Substitutions in a minibinder against an Arabidopsis pentatricopeptide repeat protein

Target sequence: STVNPNPTASPGRRTCVEFDNLIFKAGSSGDFEAVRRLLNSRVVNACFNTTATFKFLTNTDSYSSSLEDLRRILPQTDAGYTRKHSYETLIARLCKLGRIDDALVLINDMAIGEFGLSTCVFHPILNTLTKKNRIEEAWRVVELMRSHAIPVDVTSYNYFLTSHCYDGDVAEASRVLRKMEEEEEGVMSPDTRTYDALVLGACKSGRVEAAMAILRRMEEEGLSVLYATHAHVIGEMVESGYYALSVEFVMAYAGKDKRLDEENLGSLASKLIKRKRFKEAKMVLKEMSVRGLRMGDALREFHEKNVLQS

Starting binder sequence: SPEEVEHLLKQALRRIEKLMEELEQLSKNLGDENLQEAAEDLYLALWFIYFALLRVRKGDTEKALELIDLAMKILEEAAKELQEAQDKTGNEDLSQAADRLKQAAQELRKAISQLREQLS

Predicted structure:
Amino acid sequence: STVNPNPTASPGRRTCVEFDNLIFKAGSSGDFEAVRRLLNSRVVNACFNTTATFKFLTNTDSYSSSLEDLRRILPQTDAGYTRKHSYETLIARLCKLGRIDDALVLINDMAIGEFGLSTCVFHPILNTLTKKNRIEEAWRVVELMRSHAIPVDVTSYNYFLTSHCYDGDVAEASRVLRKMEEEEEGVMSPDTRTYDALVLGACKSGRVEAAMAILRRMEEEGLSVLYATHAHVIGEMVESGYYALSVEFVMAYAGKDKRLDEENLGSLASKLIKRKRFKEAKMVLKEMSVRGLRMGDALREFHEKNVLQS
Amino acid sequence: SPEEVEHLLKQALRRIEKLMEELEQLSKNLGDENLQEAAEDLYLALWFIYFALLRVRKGDTEKALELIDLAMKILEEAAKELQEAQDKTGNEDLSQAADRLKQAAQELRKAISQLREQLS
């Protein structure tokens, strides 16, 4: 049968989902001329690159052949910013596949071609390398950035800080901070991710007071504190046996963000119950009830049995 | 002046960085737990001195003072840990390390004095 299951679909106009599907099919079948045409035609319909655009590229076959075909057709697709974005999207896809050397080949293509390089094109490479603990390779990429006069930004440094602080390596984190300080003119300003990494590092080194001081600095800068950052501090306080302090901590932050309050108090109550700190857990659950905060089933059951009935 | 405070904080950062290198080497050679604790304290002091430097560059004198005070408290703890290691081992290189820590603390004290004059 040759019946098209969707013959009445949008005559003459394609949706962005339809373009993504067509690009996937063409790329998976090796029809890169069709990929080129689809990439060019989707722009007329205001459809641009997504994380799906190059998903047909995988590690399951002769993928170097597919990359070579893509490298041949990309200069023939789109123009200006859109074409630059296609290279950036492909670099990100290659990094997700773990193909760092191939991503660097595309960096070179961009550097030789009509495009300028920018810091953001290096971000997925640095992120992948630092997450895989390939720190020396990541620093070599930073040297490559400098050789092209590409500024190293706070996001680039944050990948290193997060990796080192996750490992509890405050010495290496400190060396990264020194490099950030040495950047000219003090353009480098710590952001939420910078402070989040340092809170984690302080917590991993068992220095709760330092972690709290960093949190206070985040607030003074007007930065939004990530839920994960609070979780690091709460977890460390409970792990270190600072149960009363942990209750004080969550109460000090309560009242400003209901979702944050639910996460902080709920998480703390659960950890206190697990540690058999029932007095402290009851205090937290009572406060959750007074503030009208949602409890998970386990916490609600504990609250009803142990707080409301006593 | 703001420029003098910035100079003092940068000097303190450099001295702490060199001290950290010295303590890492000594910790490997001596295996002393107090030296390990002192090195970790110095890394944290470095973080707060860096934050203070950022505030000085923004002209935020009051916040810079708070951060320098915190760094001083951490350096005081590091000094105690270093003294304990020196008492235990008698190592003369630890005396040099103690002198570098004292110099960094003096630079921070001068920065505090300068910043307090700015608030007057």

The target was the mitochondrial pentatricopeptide repeat-containing protein At3g56030 of Arabidopsis thaliana. Its mostly helical site had a nonpolar center (V170, L177, L198, A210, I214) bordered by charged residues (R175, R178, E181, R207, R217, E221). The 120-residue binder laid helix 2 across this center, with helices 1 and 3 at the edges. Residues numbered above 120 belong to the target throughout. Each reported effect rests on a computed assessment of a predicted structure, and nothing was measured.

Round 1 made L46F and L54R in the starting design, the first template, and the pair ranked worse. F46 kept the leucine's contact with target R178 and added S174. R54 stayed against target P190 while gaining a hydrogen bond to Y195 and a salt bridge to E221. Elsewhere, binder E40 lost its salt bridge to R207 and Y50 left L177. These mixed changes gave no clear explanation, and the template was kept.

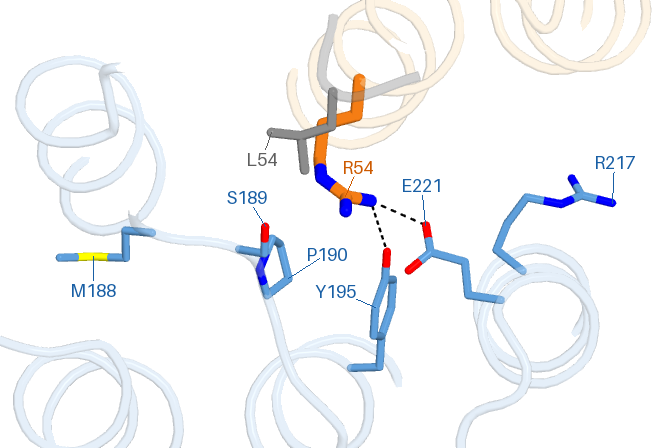
L54R near target P190, Y195 and E221, with the old side chain gray, the new one orange and target residues blue. Here and below, any dashes link polar atoms that lie close in one sampled model; some don't hold up in repeat predictions, and the text doesn't count them.

In round 2, L13Y and M20A were predicted to improve binding. On helix 1, Y13 still lay against target R178 and traded contact with E181 for a hydrogen bond to the S174 backbone, which leucine's side chain cannot make. Position 20 had no lasting target contact either way. Binder K10 and E21 gained salt bridges to E181 and R175, respectively, so helix 1 may have settled more favorably. Both substitutions entered the template, their separate contributions unknown.

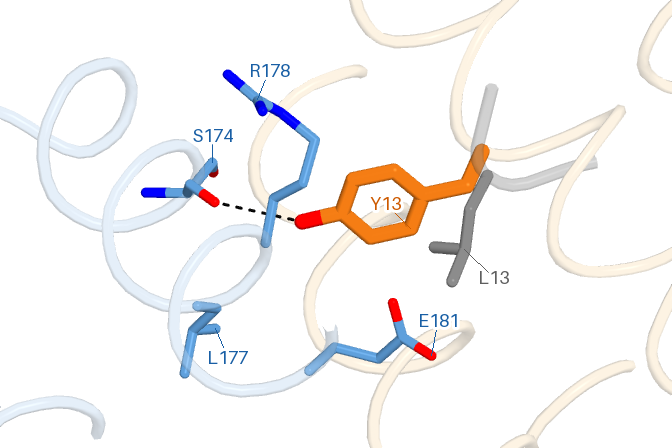
L13Y beside target S174, L177, R178 and E181.

Round 3 tried E81K, which left the ranking about the same. The helix 3 glutamate had no regular partner on the target, and the lysine sat near the similarly positive R207. Binder E37 and K58 lost salt bridges while F51 and L54 gained nonpolar contacts, perhaps in compensation. The template stood.

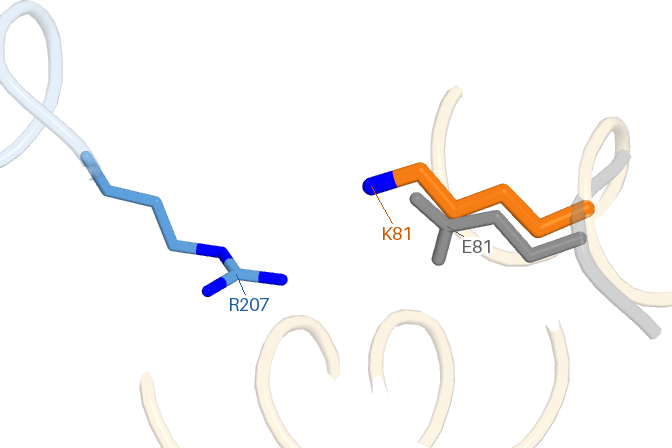
E81K and target R207.

Round 4 combined E40W, D41M and L70Q and was predicted to weaken binding greatly. Binder E40 and D41 had both formed salt bridges with target R207. W40 spread over V170, A202, R207 and A210 and hydrogen-bonded to S205, whereas M41 found no lasting contact. Q70 hydrogen-bonded to target R217, which the leucine had only grazed. Removing two acids from beside an arginine plausibly outweighed these gains, though no substitution was tested alone. None was kept.

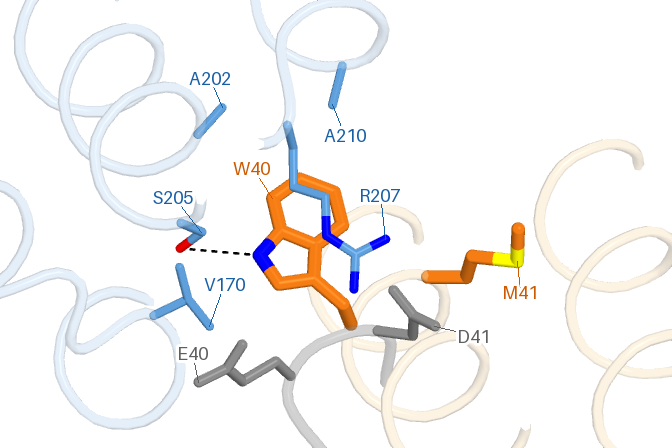
E40W and D41M near target V170, S205 and R207.

E40W, Y43G and Y50W ranked slightly worse in round 5 and were discarded. W40 gave up the salt bridge and merely brushed target R207. G43 lost the tyrosine's contacts with V170 and A171 and its hydrogen bond to R175. W50 left E181 but reached M180 and M188 and hydrogen-bonded to the L177 backbone, possibly offsetting some of the loss. This milder result suggested that W40 alone did not account for round 4.

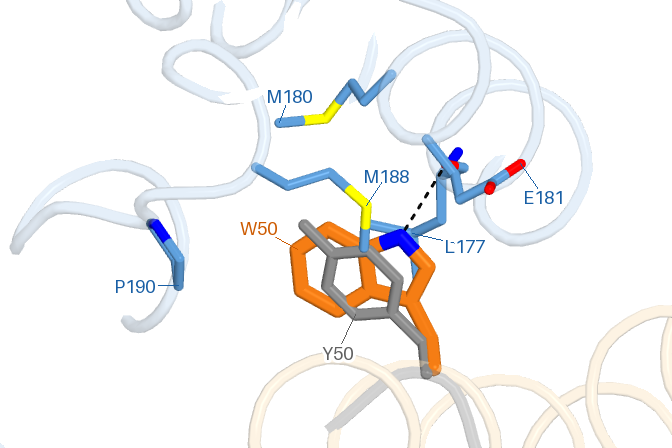
Y50W among target L177, M180, E181, M188 and P190.

Round 6, with Y50F and E81K, was predicted to be harmless but no help, so the template stayed. Lacking the hydroxyl, F50 still rested on target L177 and E181 but lost P190, and K81 again approached R207. Since E81K alone had been neutral, the hydroxyl appeared dispensable.

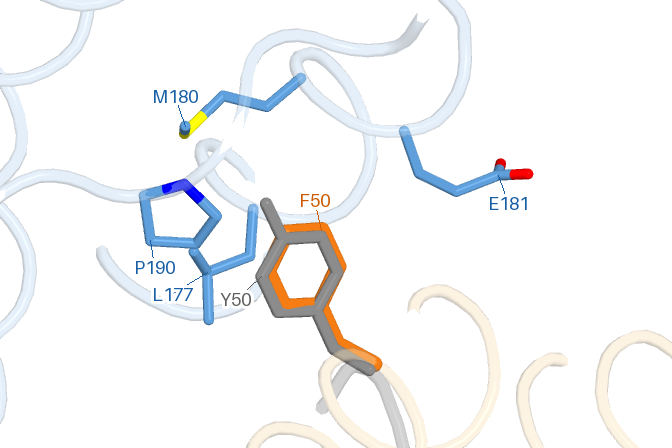
Y50F beside target L177, E181 and P190.

Round 7 introduced E6R, K10R, Y13L and E81K, together expected to enhance affinity slightly. R10 kept the lysine's salt bridge to target E181 and also lay against that residue, as arginine's long side chain allows. L13 lost the tyrosine's contacts with S174 and R178, position 6 remained unengaged, and K81 neighbored R207. The closer fit to E181 may have helped, but it was not isolated. All four were carried forward.

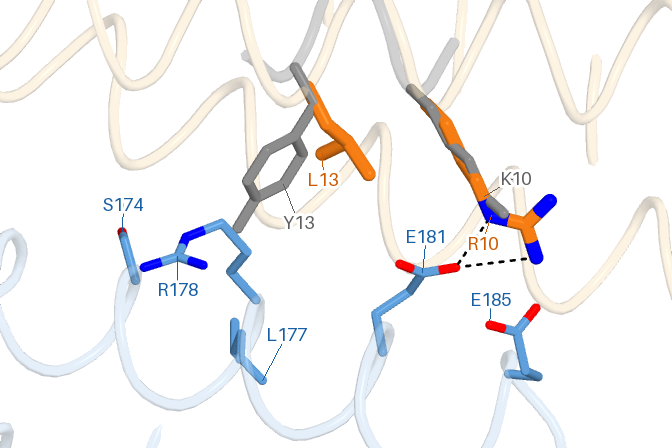
K10R and Y13L with target S174, R178 and E181.

R6E, R10K and L46F made no appreciable difference to the ranking in round 8. E6 had no firm contact, and K10 held target E181 much as arginine had, which argued against a strict need for arginine. F46 pressed on S174 and R178, where leucine had only skimmed S174, but binder Y43 lost its hydrogen bonds to S174 and R175. The template was retained.

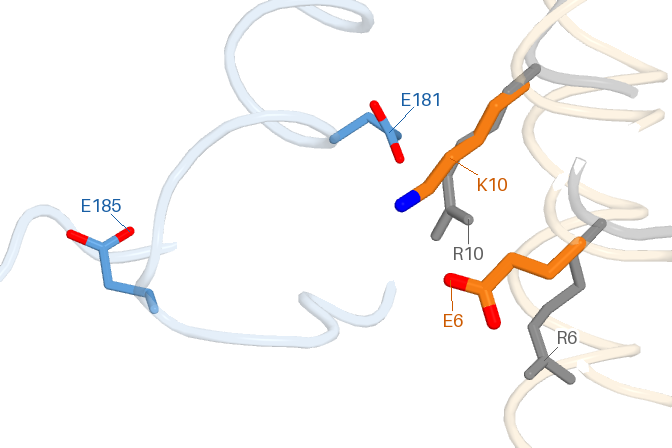
R10K and R6E with target E181 and E185.

In round 9, R6E, L44M, L46F and L54R ranked about level with the template and were not adopted. M44 added target V170 to the leucine's A202 and R207, and F46 again met S174 and R178. R54 stayed on P190 and hydrogen-bonded to the target loop at G186, M188 and S189, while position 6 stayed free. Binder Y43 again lost its hydrogen bonds, which may have canceled the gains.

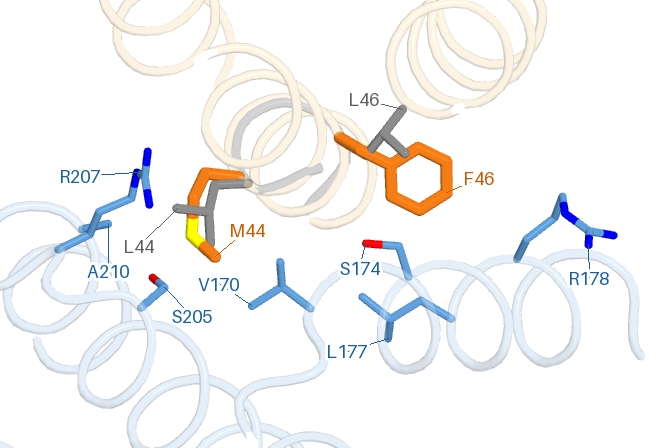
L44M and L46F near target V170, S174, R178 and R207.

Round 10 tested R6K, R10K and K73R, and predicted binding was essentially unchanged. K6 found no partner, and K10 hardly reached target E181, losing the salt bridge. Position 73 on helix 3, previously unengaged, formed one with target E209. One peripheral charge pair seemed to have replaced another, and the template stood.

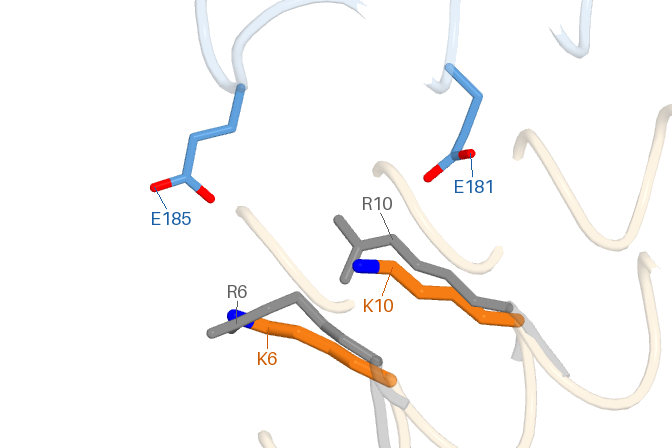
R10K and R6K with target E181 and E185.

L54R alone, in round 11, was predicted to be neutral and was not kept. The arginine preserved the contact with target P190 and added a hydrogen bond to S189 and a salt bridge to E221. Such bonds may yield little at an interface edge, where water competes for them. Binder L44 and F51 also lost contact with A202 and I214, respectively.

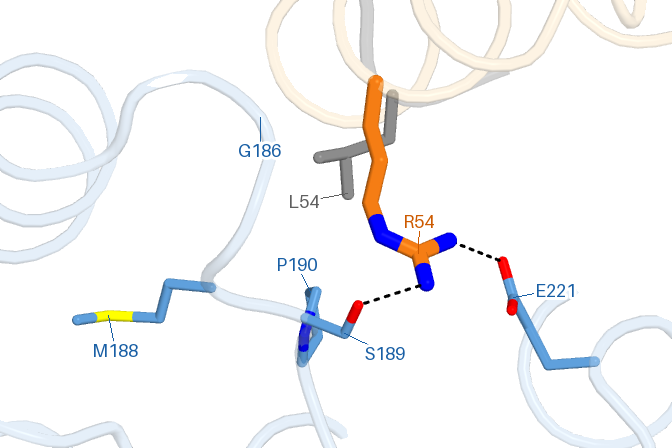
L54R beside target S189, P190 and E221.

Round 12 brought R6E, R10K and I74Y, which ranked about the same. Y74 reached from helix 3 to hydrogen-bond with the backbone of target A210, where isoleucine had made no lasting contact. However, E6 sat near the similarly negative E185, and K10 touched E181 without a salt bridge. These effects may have balanced, and the template remained.

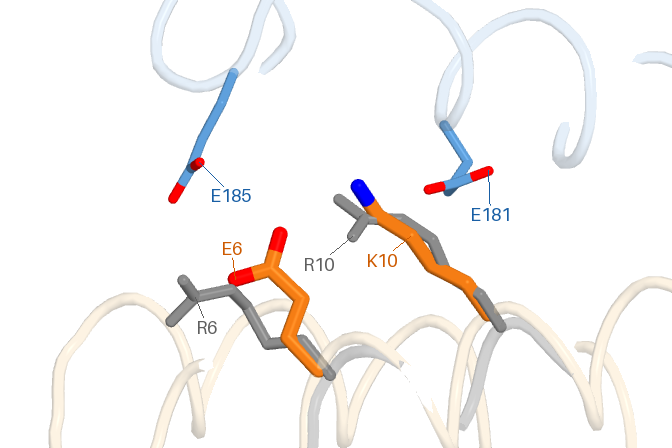
R10K and R6E near target E181 and E185.

In round 13, L13M, L44M and I74Y were predicted to strengthen binding slightly. M13 reached target R178, whereas the leucine had lacked a steady partner. M44 extended its position's contacts from A202 and R207 to V170 and A210, and Y74 both leaned on A210 and hydrogen-bonded to its backbone. Flexible methionines and a longer aromatic side chain may have filled space around the nonpolar center. L44M and I74Y had each appeared in neutral combinations, so the credit belonged to the set, which became the template.

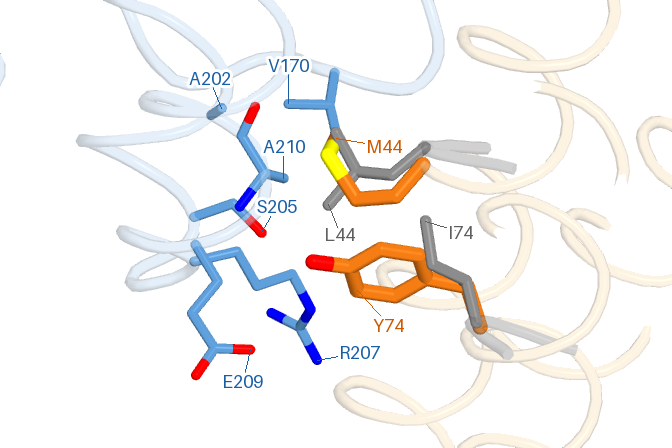
L44M and I74Y around target V170, A202, R207 and A210.

Round 14 made F51W, which was predicted to impair binding and was rejected. Both rings contacted target Y195, L198 and I214, so the extra bulk found no new partner. Despite some gains elsewhere, binder M13, M44 and L46 lost contact with R178, A210 and S174, respectively. The larger ring may have nudged the binder out of a close fit.

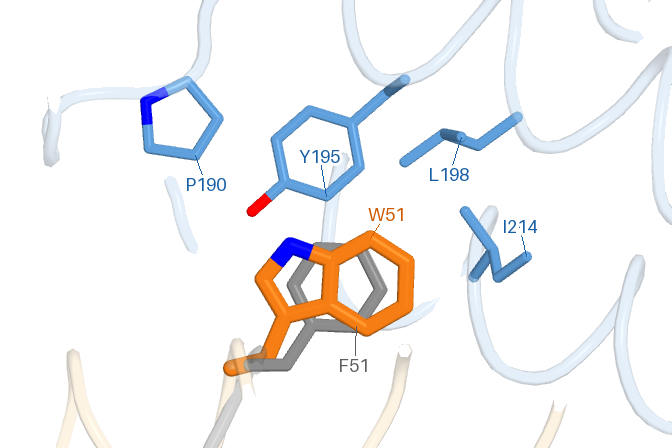
F51W among target Y195, L198 and I214.

The best design came from round 13. It carried E6R, K10R, L13M, M20A, L44M, I74Y and E81K, and it ranked far better than the start, with a confidently predicted interface.

Final binder sequence: SPEEVRHLLRQAMRRIEKLAEELEQLSKNLGDENLQEAAEDLYMALWFIYFALLRVRKGDTEKALELIDLAMKYLEEAAKKLQEAQDKTGNEDLSQAADRLKQAAQELRKAISQLREQLS

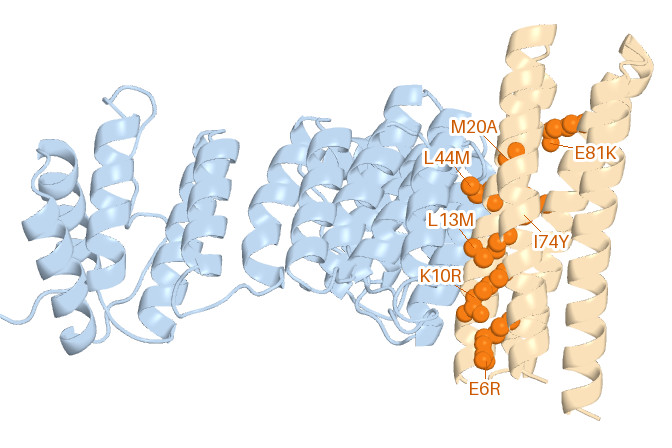
The final complex, with the target pale blue, the binder pale orange and side chains that differ from the start as orange spheres.

The predictions favored a nonpolar, largely aromatic face on binder helix 2. W47 spanned the target's center and hydrogen-bonded to S174, with F48 on A210, A213 and I214, although neither was varied. Position 51 preferred phenylalanine to tryptophan, position 50 accepted tyrosine or phenylalanine, and position 44 took leucine or methionine. M13, M44 and Y74 together added a small predicted gain.

Around that face, the favored designs matched the target's charges, with binder E37, E40 and D41 at R207, E17 and E21 toward R175 and R178, a basic residue at position 10 for E181, and R55 and K58 at E221. The predictions argued against enlarging F51 and against combinations that stripped acids from beside R207, including one that also removed the Y43 ring. Extra contacts from F46 or R54 brought no predicted benefit.